# Fitting an antibody to a bacterial ABM domain

The site on this bacterial ABM domain-containing protein mixes leucine, isoleucine and valine side chains with arginines and aspartates. A binder has to cover the greasy parts without stripping water from charges that it cannot then satisfy. Here the binder is an antibody Fv. All structures and binding outcomes described below come from computation, not measurement.

Target sequence: MPENLTVIAHLRAKPGQETALRDALTALVEPTLREPGCIAYDLHVAVDEAGSFHFHEVWRGPDEHAANLQRPHLRAFLAQADDLLDGDIHVNLLRRLAPVT

Starting Fv: VH: DVQLQESGPSLVKPSQTLSLTCSVTGDSIHTNLWSWIRKFPGNRLEYMGYVMYGGLSSYNPSLKSRISITRDTSKNQYYLDLNSVTTEDTATYYCANDVKGYWGQGTLVTVSA VL: DIVLTQSPATLSVTPGNSVSLSCRASQSVEESLHWYQQKSHESPRLLIKYASTLESGIPSRFSGSGSGTDFTLSINSVETEDFGMYFCQQVYSMPATFGGGTKLEIK

Predicted starting complex, target first:
């Protein structure tokens, strides 16, 4: 059986854009959770850096993650991302090893 | 103004690798999705794939064994490598930003002995 | 792959008349369908995104409708600059396939 895809994405706000980035990322959560292939879509902020955010995502597979990139809510965020982000979005694609059940 | 400009050879011999560069000005490529699309003689368009934020790539399965799309954010460029070309790869190649709807002007690549 | 079938293949129209172009998907793409125009020797130009949203800078005589599998691009009062190829593209699933195109030509 194909295994779920885990994605860790790290986003850092430009200085002075921390609240704006938080609000933009928070707005992605509910629409993304409604996508058929989305199993988890958790937004975190670093305990020691207010403008440093992480998504922990779980998707049914690579195709569903790719479809998320085409959704209007994600594209709307990407259209403004250069104004909000300091540097790149860092993404890791992962296969969960534990727990297995 | 955002501009995408394809560059590379206009003639490639069969079995060689077709390598193209897309130079982007007026926008940064470190976010979004950045695509390669080609148009065959006869007006058929084929979505080849993209490189996305984080430097990850996704490809049309029909090309998966031959295609590589990569980027260099320090140069604000992204690239197409298509291996083992045949005359059926003759097409106009476009770079594009899917999210913002911007396209380069296209470059014709002819594969001929 | 999701197949997009455009019809008609060619549509001849006198400037000033209105036309509708069809795009049918082999499975539901919800509203994730874009429309492009391509004139000779030019790159494609995005007209409509997500079935019905007019792209900035595109004349209001262009409109899009539909969802699921059946989509329509409408051009009210065709102008001479509108002649060329029209393509639909689905962006629901990878690969983001295109239709075969409709050629809009002067009658």
């Amino acid at each position: 059986m194909p295994e779920n895809l885990t994605v860790i994405a790290h986003l850092r706000a430009k200085p002075g854009q921390e609240t704006a980035l938080r609000d933009a990322l928070t707005a992605l959560v509910e629409p993304t959770l409604r996508e058929p292939g989305c199993i988890a879509y958790d937004l975190h902020v670093a305990v020691d850096e207010a403008g440093s955010f992480h998504f922990h995502e779980v998707w049914r597979g690579p195709d569903e993650h790719a479809a998320n990139l085409q959704r209007p809510h994600l594209r709307a965020f990407l259209a403004q991302a250069d104004d909000l982000l300091d540097g790149d979005i860092h993404v890791n694609l992962l296969r969960r090893l534990a727990p297995v059940t | 103004d955002v501009q995408l400009q394809e560059s590379g050879p206009s003639l490639v011999k069969p079995s060689q690798t077709l390598s193209l560069t897309c130079s982007v000005t007026g926008d940064s490529i470190h976010t979004n999705l950045w695509s390669w699309i080609r148009k065959f003689p006869g007006n058929r368009l084929e979505y080849m794939g993209y490189v996305m934020y984080g430097g990850l790539s996704s490809y049309n399965p029909s090309l998966k064994s031959r295609i590589s799309i990569t980027r260099d954010t320090s140069k604000n460029q992204y690239y197409l490598d298509l291996n083992s070309v045949t005359t059926e790869d003759t097409a106009t190649y476009y770079c594009a930003n899917d999210v913002k709807g911007y396209w380069g002007q296209g470059t014709l690549v002819t594969v001929s002995a | 792959d999701i197949v997009l079938t455009q019809s008609p293949a060619t549509l001849s129209v006198t400037p000033g008349n209105s036309v509708s172009l069809s795009c049918r998907a082999s499975q539901s793409v919800e509203e994730s369908l874009h429309w492009y125009q391509q004139k000779s020797h030019e790159s494609p130009r995005l007209l409509i995104k997500y079935a019905s949203t007019l792209e900035s800078g595109i004349p209001s005589r262009f409109s899009g409708s539909g969802s699921g599998t059946d989509f329509t691009l409408s051009i009210n009062s065709v102008e001479t600059e509108d002649f060329g190829m029209y393509f639909c593209q689905q962006v629901y699933s990878m690969p983001a396939t295109f239709g075969g195109g409709t050629k809009l030509e002067i009658k």

Numbering runs sequentially along each chain and follows no antibody scheme. Binder residues carry the prefix VH or VL, and residues without one belong to the target.

At the start, VH CDR-H2 covers a hydrophobic patch of L69, L78, I89, V91 and L93. CDR-H1 lies along an acidic edge at D82 and D88, while CDR-H3 and VL meet a basic ridge at R71 and R75.

## CDR-L3 and the basic ridge

Round 1 makes VL V91->T / VL S93->K. The valine only grazes Q70 and R71, and the serine has no lasting contact. Predicted affinity increases, and both mutations are carried forward. The threonine adds a faint touch on R75, while the lysine stays clear of the target. These contacts do not explain the gain or show which mutation supplies it.

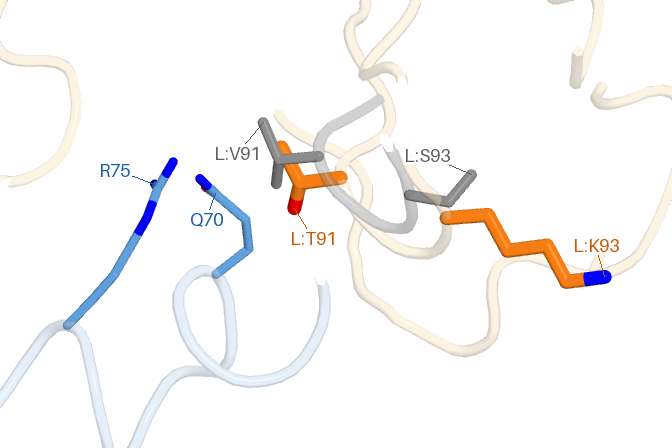
VL V91->T / VL S93->K with Q70 and R75, showing old side chains in gray, new ones in orange and target residues in blue. In every panel, a dashed line is a polar contact in that particular model; the text goes by what most predictions agree on, which may be fewer bonds.

Round 2 tries VL T91->D, where the threonine lightly meets Q70, R71 and R75. This is predicted to weaken binding greatly, so threonine stays. The aspartate rests against Q70 and forms a salt bridge with R75. Partly burying a carboxylate may cost more than the ion pair repays.

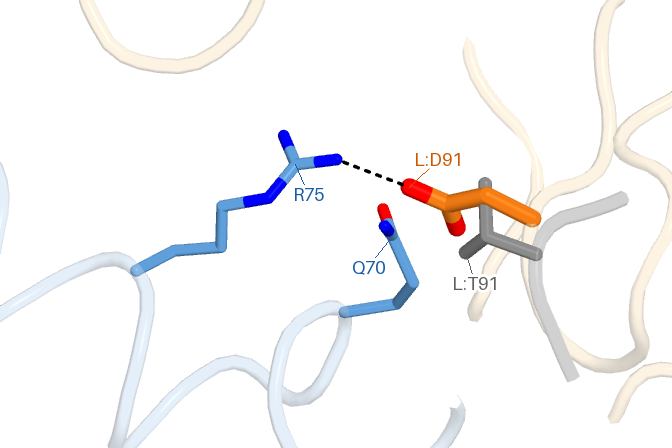
VL T91->D beside Q70 and R75.

## The hydrophobic patch and its borders

In round 3, VH L33->D / VH Y53->F changes a leucine lying on L69 and a tyrosine set among L69, L78, I89 and V91. Predicted affinity decreases, and the pair is dropped. The phenylalanine keeps the same partners, but the aspartate only skims L69, Q70 and L78, and VH D98 loses its salt bridge to R75. A charge beside leucines is the likelier cause, though this round does not isolate it.

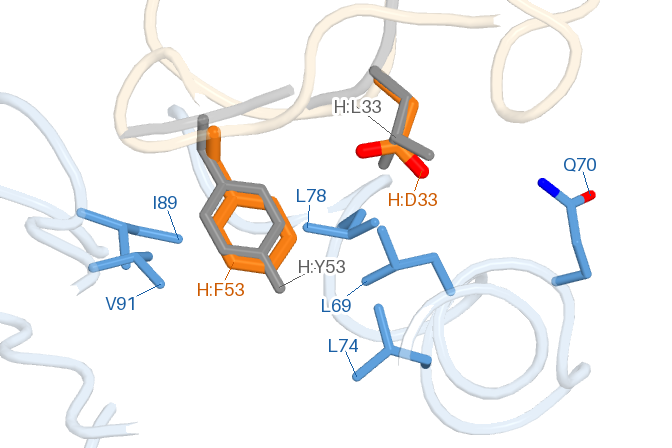
VH L33->D / VH Y53->F among L69, Q70, L74, L78, I89 and V91.

Round 4 makes VL Y50->D, replacing a tyrosine that leans on P72 and R75 and hydrogen-bonds to the Q70 backbone. Predicted affinity is about the same, and the mutation is not kept. The aspartate contacts only P72, and the bridge from VH D98 to R75 disappears. General attraction to the nearby arginines may offset these losses.

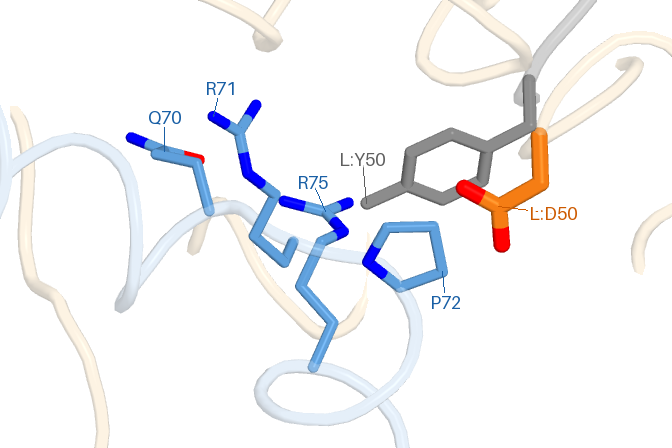
VL Y50->D near Q70, R71, P72 and R75.

Round 5 combines VH H30->Y / VH L56->Y. The histidine rests on D88, and the leucine on V91 and L93. The pair is predicted to impair binding and is set aside. VH Y30 merely brushes D88 and H90, while VH Y56 keeps L93 but loses V91. One or both larger side chains probably fit less closely.

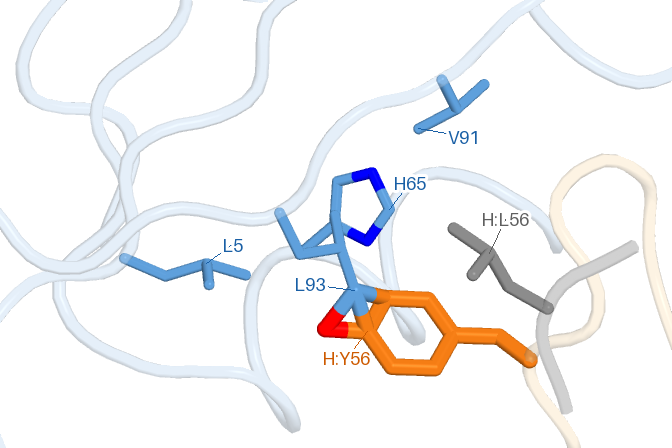
VH L56->Y with L5, H65, V91 and L93.

Round 6 brings VH Y50->V / VH G54->W. The tyrosine contacts L69, and the glycine shares a backbone-to-backbone hydrogen bond with I89. Predicted affinity decreases, so neither is adopted. The valine hardly reaches Q70, while the tryptophan meets H65, L69 and V91. The pose shifts, separating VH T31 from D82, VH N32 from L78 and VH L56 from V91. Making room for the indole, losing the tyrosine ring, or both may unsettle these neighbors.

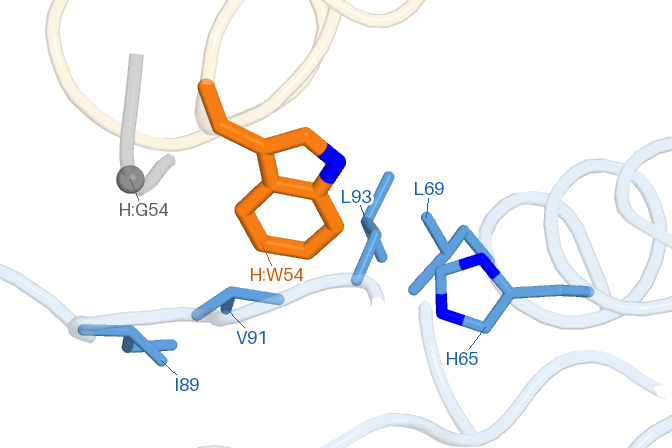
VH G54->W with H65, L69, I89, V91 and L93.

In round 7, the mutations are VH T31->L / VL Y50->F. The threonine hydrogen-bonds to D82; the tyrosine bonds to the Q70 backbone and lies against P72 and R75. Together they are predicted to strengthen binding, and both enter the best design so far. The leucine reaches A81, D82, L85 and I89, and the phenylalanine covers R71, P72 and R75. Salt bridges from VH D98 to R75 and VH K100 to D82 are lost. Added nonpolar contact plausibly outweighs the lost polar bonds, although neither mutation can be credited alone.

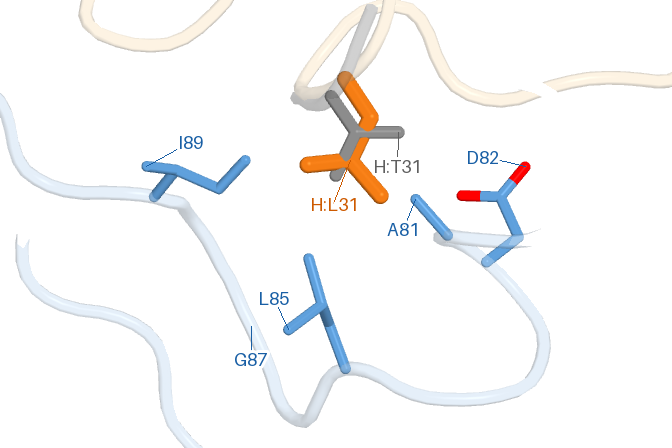
VH T31->L with A81, D82, L85, G87 and I89.

## The VH loops, from ridge to acidic edge

Round 8 tests VH D98->E, at a residue linked to R75 by a backbone hydrogen bond. Predicted affinity hardly moves, and aspartate stays. The glutamate only grazes R75, while VH K100 regains its bridge to D82, perhaps an even trade.

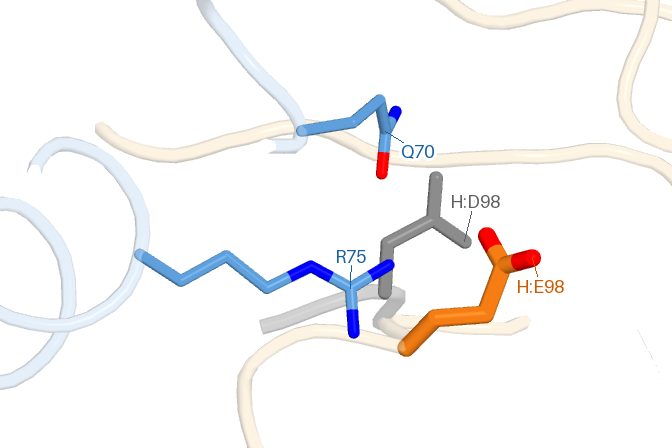
VH D98->E near Q70 and R75.

Round 9 makes VH Y53->D / VL F50->K. The tyrosine sits among L69, L78, I89 and V91, and the phenylalanine spans R71, P72 and R75. Predicted affinity decreases sharply, and the pair is discarded. The variant cannot be placed reliably, so its contacts are unknown. Chemistry suggests two problems: a carboxylate in a greasy patch and a lysine facing arginines.

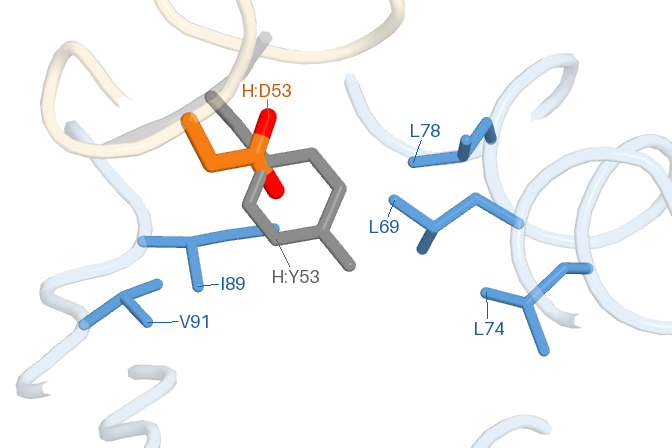
VH Y53->D, laid onto the earlier design's pose, with L69, L74, L78, I89 and V91.

Round 10 tries VH L31->Y, where the leucine contacts A81, D82, L85 and I89. The change is predicted to weaken binding, so leucine remains. Tyrosine keeps those partners and adds a hydrogen bond to the G87 backbone, while VH H30 gains one to D88. The contacts do not account for the decline.

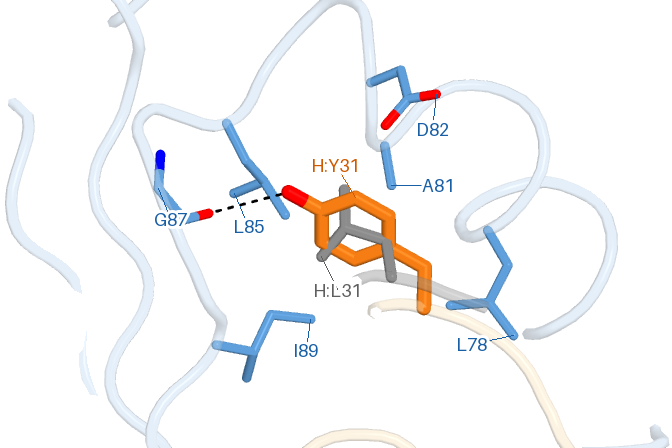
VH L31->Y with L78, A81, D82, L85, G87 and I89.

In round 11, VH H30->S replaces a histidine that touches D88 and hydrogen-bonds to the G87 backbone. Predicted binding is essentially unchanged, and histidine is retained. The serine hydrogen-bonds to D88, VH L31 also reaches D88, and VH K100 bridges to D82. One polar arrangement seems able to stand in for another here.

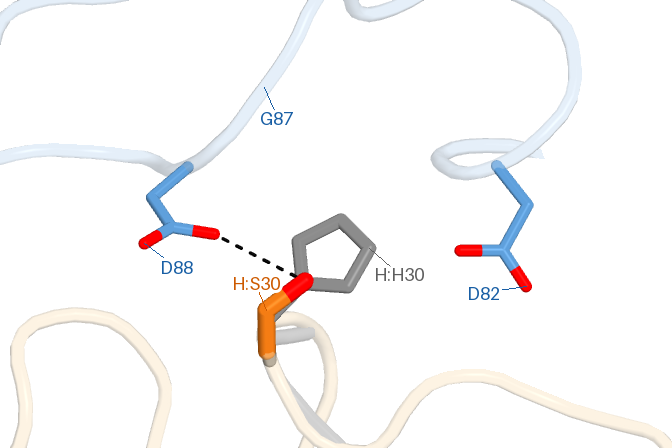
VH H30->S beside D82, G87 and D88.

Round 12 pairs VH L56->A / VL Y92->L. The leucine covers V91 and L93, while the tyrosine lies against R71 and makes a backbone hydrogen bond with it. Predicted affinity decreases, and neither is kept. The alanine scarcely reaches L93, the new leucine only brushes A67 and R71, and VL F50 loses R71. Elsewhere VH Y50 gains L69, VH M52 gains H65 and VL E30 bridges to R71, apparently too little to replace what the larger side chains covered.

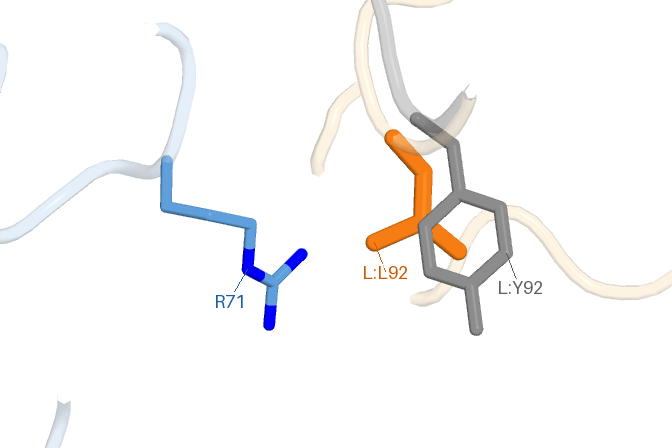
VL Y92->L beside R71.

Round 13 makes VH K100->W, at a lysine in faint contact with A79. This is predicted to impair binding severely and is dropped. The tryptophan presses on R75 and A79, and VH Y50 gains A66, but VH L31 leaves L85, VH N32 leaves L78 and VH L56 leaves V91. The bulky ring may lever the other loops off the hydrophobic surface.

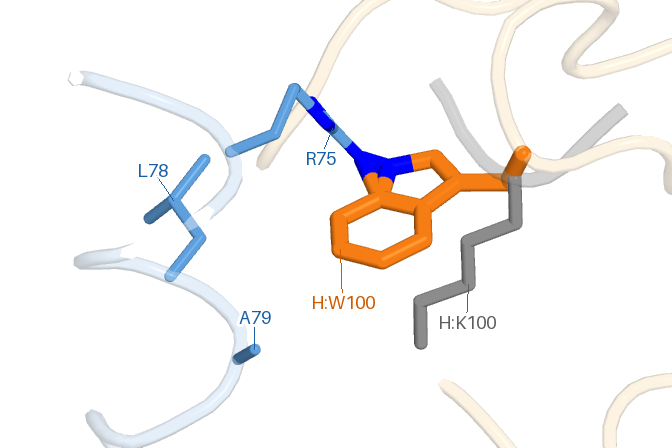
VH K100->W with R75, L78 and A79, the old binder laid onto the new pose.

## CDR-H2 against the strands

Round 14 introduces VH Y53->M / VH G54->I. The tyrosine contacts L69, L78, I89 and V91, and the glycine now only skims I89 and V91. Predicted affinity decreases, leaving the best design so far unchanged. Methionine holds just I89 and V91, isoleucine finds no steady partner, and VH N32 loses L78. VH L33 and VH Y47 pick up Q70, and VH Y50 picks up L69. Losing the ring, or the backbone freedom of glycine, could outweigh those gains.

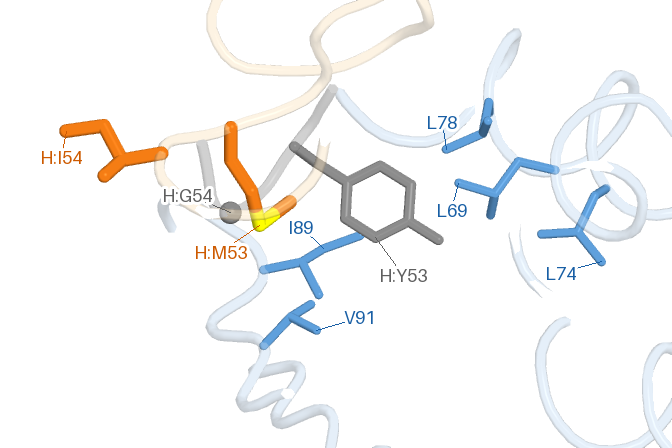
VH Y53->M / VH G54->I with L69, L74, L78, I89 and V91.

Round 15 makes VH Y53->F alone, in the same cluster of L69, L78, I89 and V91. Predicted affinity holds level, and tyrosine stays. Phenylalanine keeps all these partners, suggesting that the ring matters more than the hydroxyl in this pose. That also points toward VH L33->D as the problem in round 3, although the background differed.

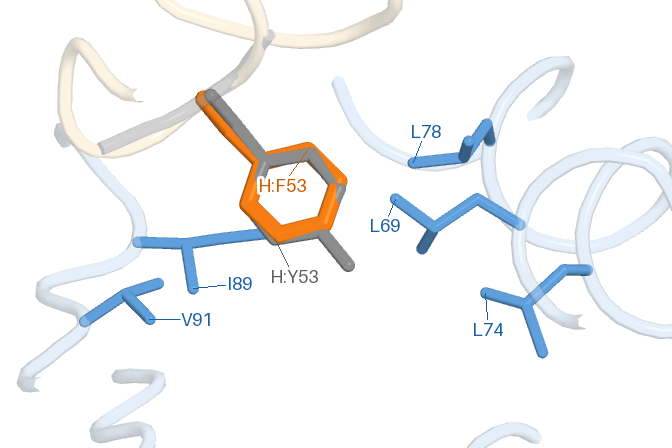
VH Y53->F with L69, L74, L78, I89 and V91.

## The acidic edge and the helical face

Round 16 tries VH I29->K, at an isoleucine with no persistent target contact. The mutation is predicted to improve binding and is carried forward. The lysine only grazes D82 and D88, but the pose shifts. VH H30 hydrogen-bonds to D82, VH L33 gains A66, and VH L31 trades A81, D82 and L85 for L69. Attraction to the acidic edge or a reshaped CDR-H1 may let the Fv settle differently.

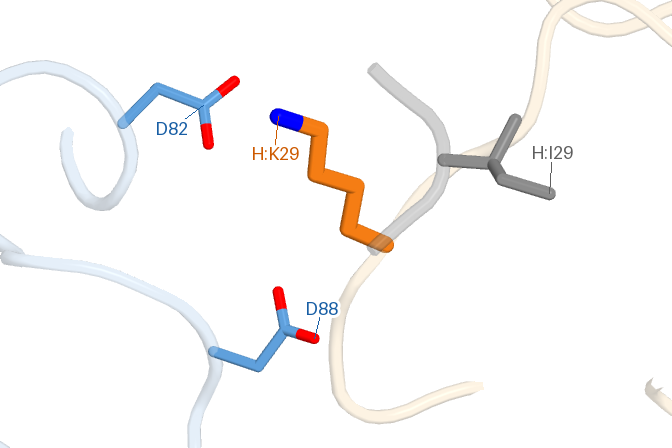
VH I29->K near D82 and D88.

Round 17 combines VH Y50->E / VL F50->S. The tyrosine now touches A66 and hydrogen-bonds to D63 and to the backbone of P62 and D63. The phenylalanine covers Q70, R71, P72 and R75. Predicted affinity decreases steeply, so both rings stay. In a different pose, the glutamate hydrogen-bonds to Q70 and the serine has no stable contact. Repulsion from D63 and lost aromatic coverage are both plausible causes.

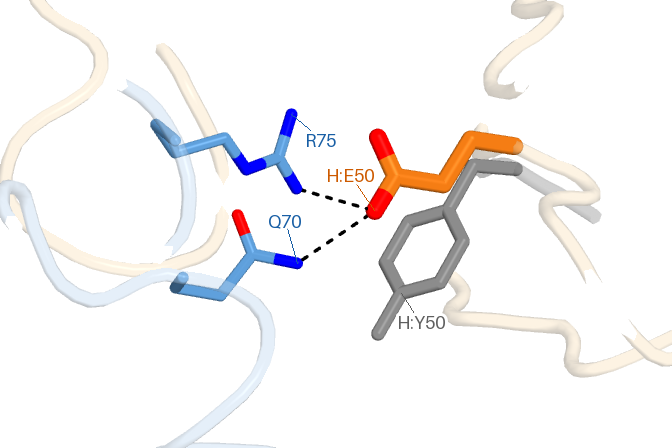
VH Y50->E with Q70 and R75, the old binder laid onto the new pose.

Round 18 makes VL T91->D in the current background, where threonine lies against Q70 and has a backbone hydrogen bond to R71. It is predicted to weaken binding greatly and is not kept. The aspartate again bridges to R75, and the Fv takes a different pose. As in round 2, the ion pair probably fails to repay the cost of dehydrating the charge.

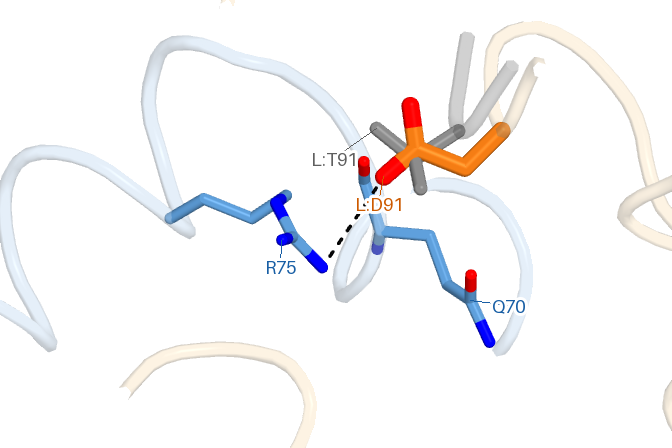
VL T91->D with Q70 and R75, the old binder laid onto the new pose.

## The whole interface

The best design overall comes from round 16 and carries VH I29->K / VH T31->L / VL Y50->F / VL V91->T / VL S93->K. Its predicted affinity is far above that of the start, and its interface is modelled with confidence.

Final Fv: VH: DVQLQESGPSLVKPSQTLSLTCSVTGDSKHLNLWSWIRKFPGNRLEYMGYVMYGGLSSYNPSLKSRISITRDTSKNQYYLDLNSVTTEDTATYYCANDVKGYWGQGTLVTVSA VL: DIVLTQSPATLSVTPGNSVSLSCRASQSVEESLHWYQQKSHESPRLLIKFASTLESGIPSRFSGSGSGTDFTLSINSVETEDFGMYFCQQTYKMPATFGGGTKLEIK

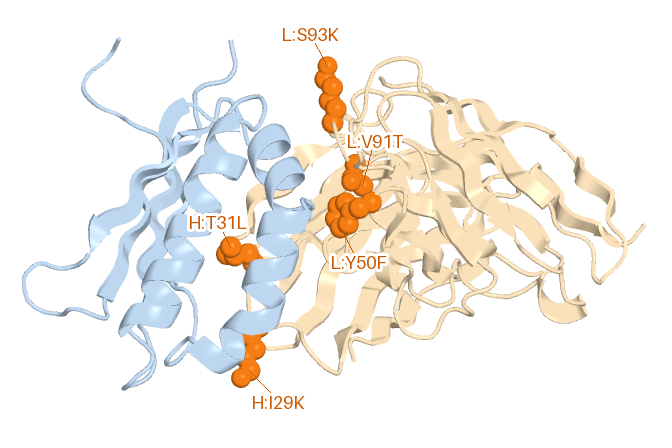
The final complex, with the target pale blue, the binder pale orange and side chains that differ from the start as orange spheres.

On the hydrophobic patch, the predictions favor close nonpolar coverage. That means an aromatic ring at VH 53 against H65, L69, V91 and L93, with leucines at VH 31, VH 33 and VH 56 and glycine retained at VH 54. They favor tyrosine at VH 50 for the polar groups around D63, and lysine at VH 29 near the acidic edge. VH 30 accepts histidine or serine, at least in the earlier pose. Along the basic ridge, the favored design has threonine at VL 91 and rings at VL 50 and VL 92, although aspartate at VL 50 is tolerated early on. Several of these preferences rest on paired mutations and remain tentative.

The predictions argue against aspartate at VL 91, tryptophan at VH 100, tyrosine at VH 31 and, less directly, carboxylates on the hydrophobic patch. A new salt bridge or hydrogen bond is, by itself, a poor guide to predicted affinity at this site.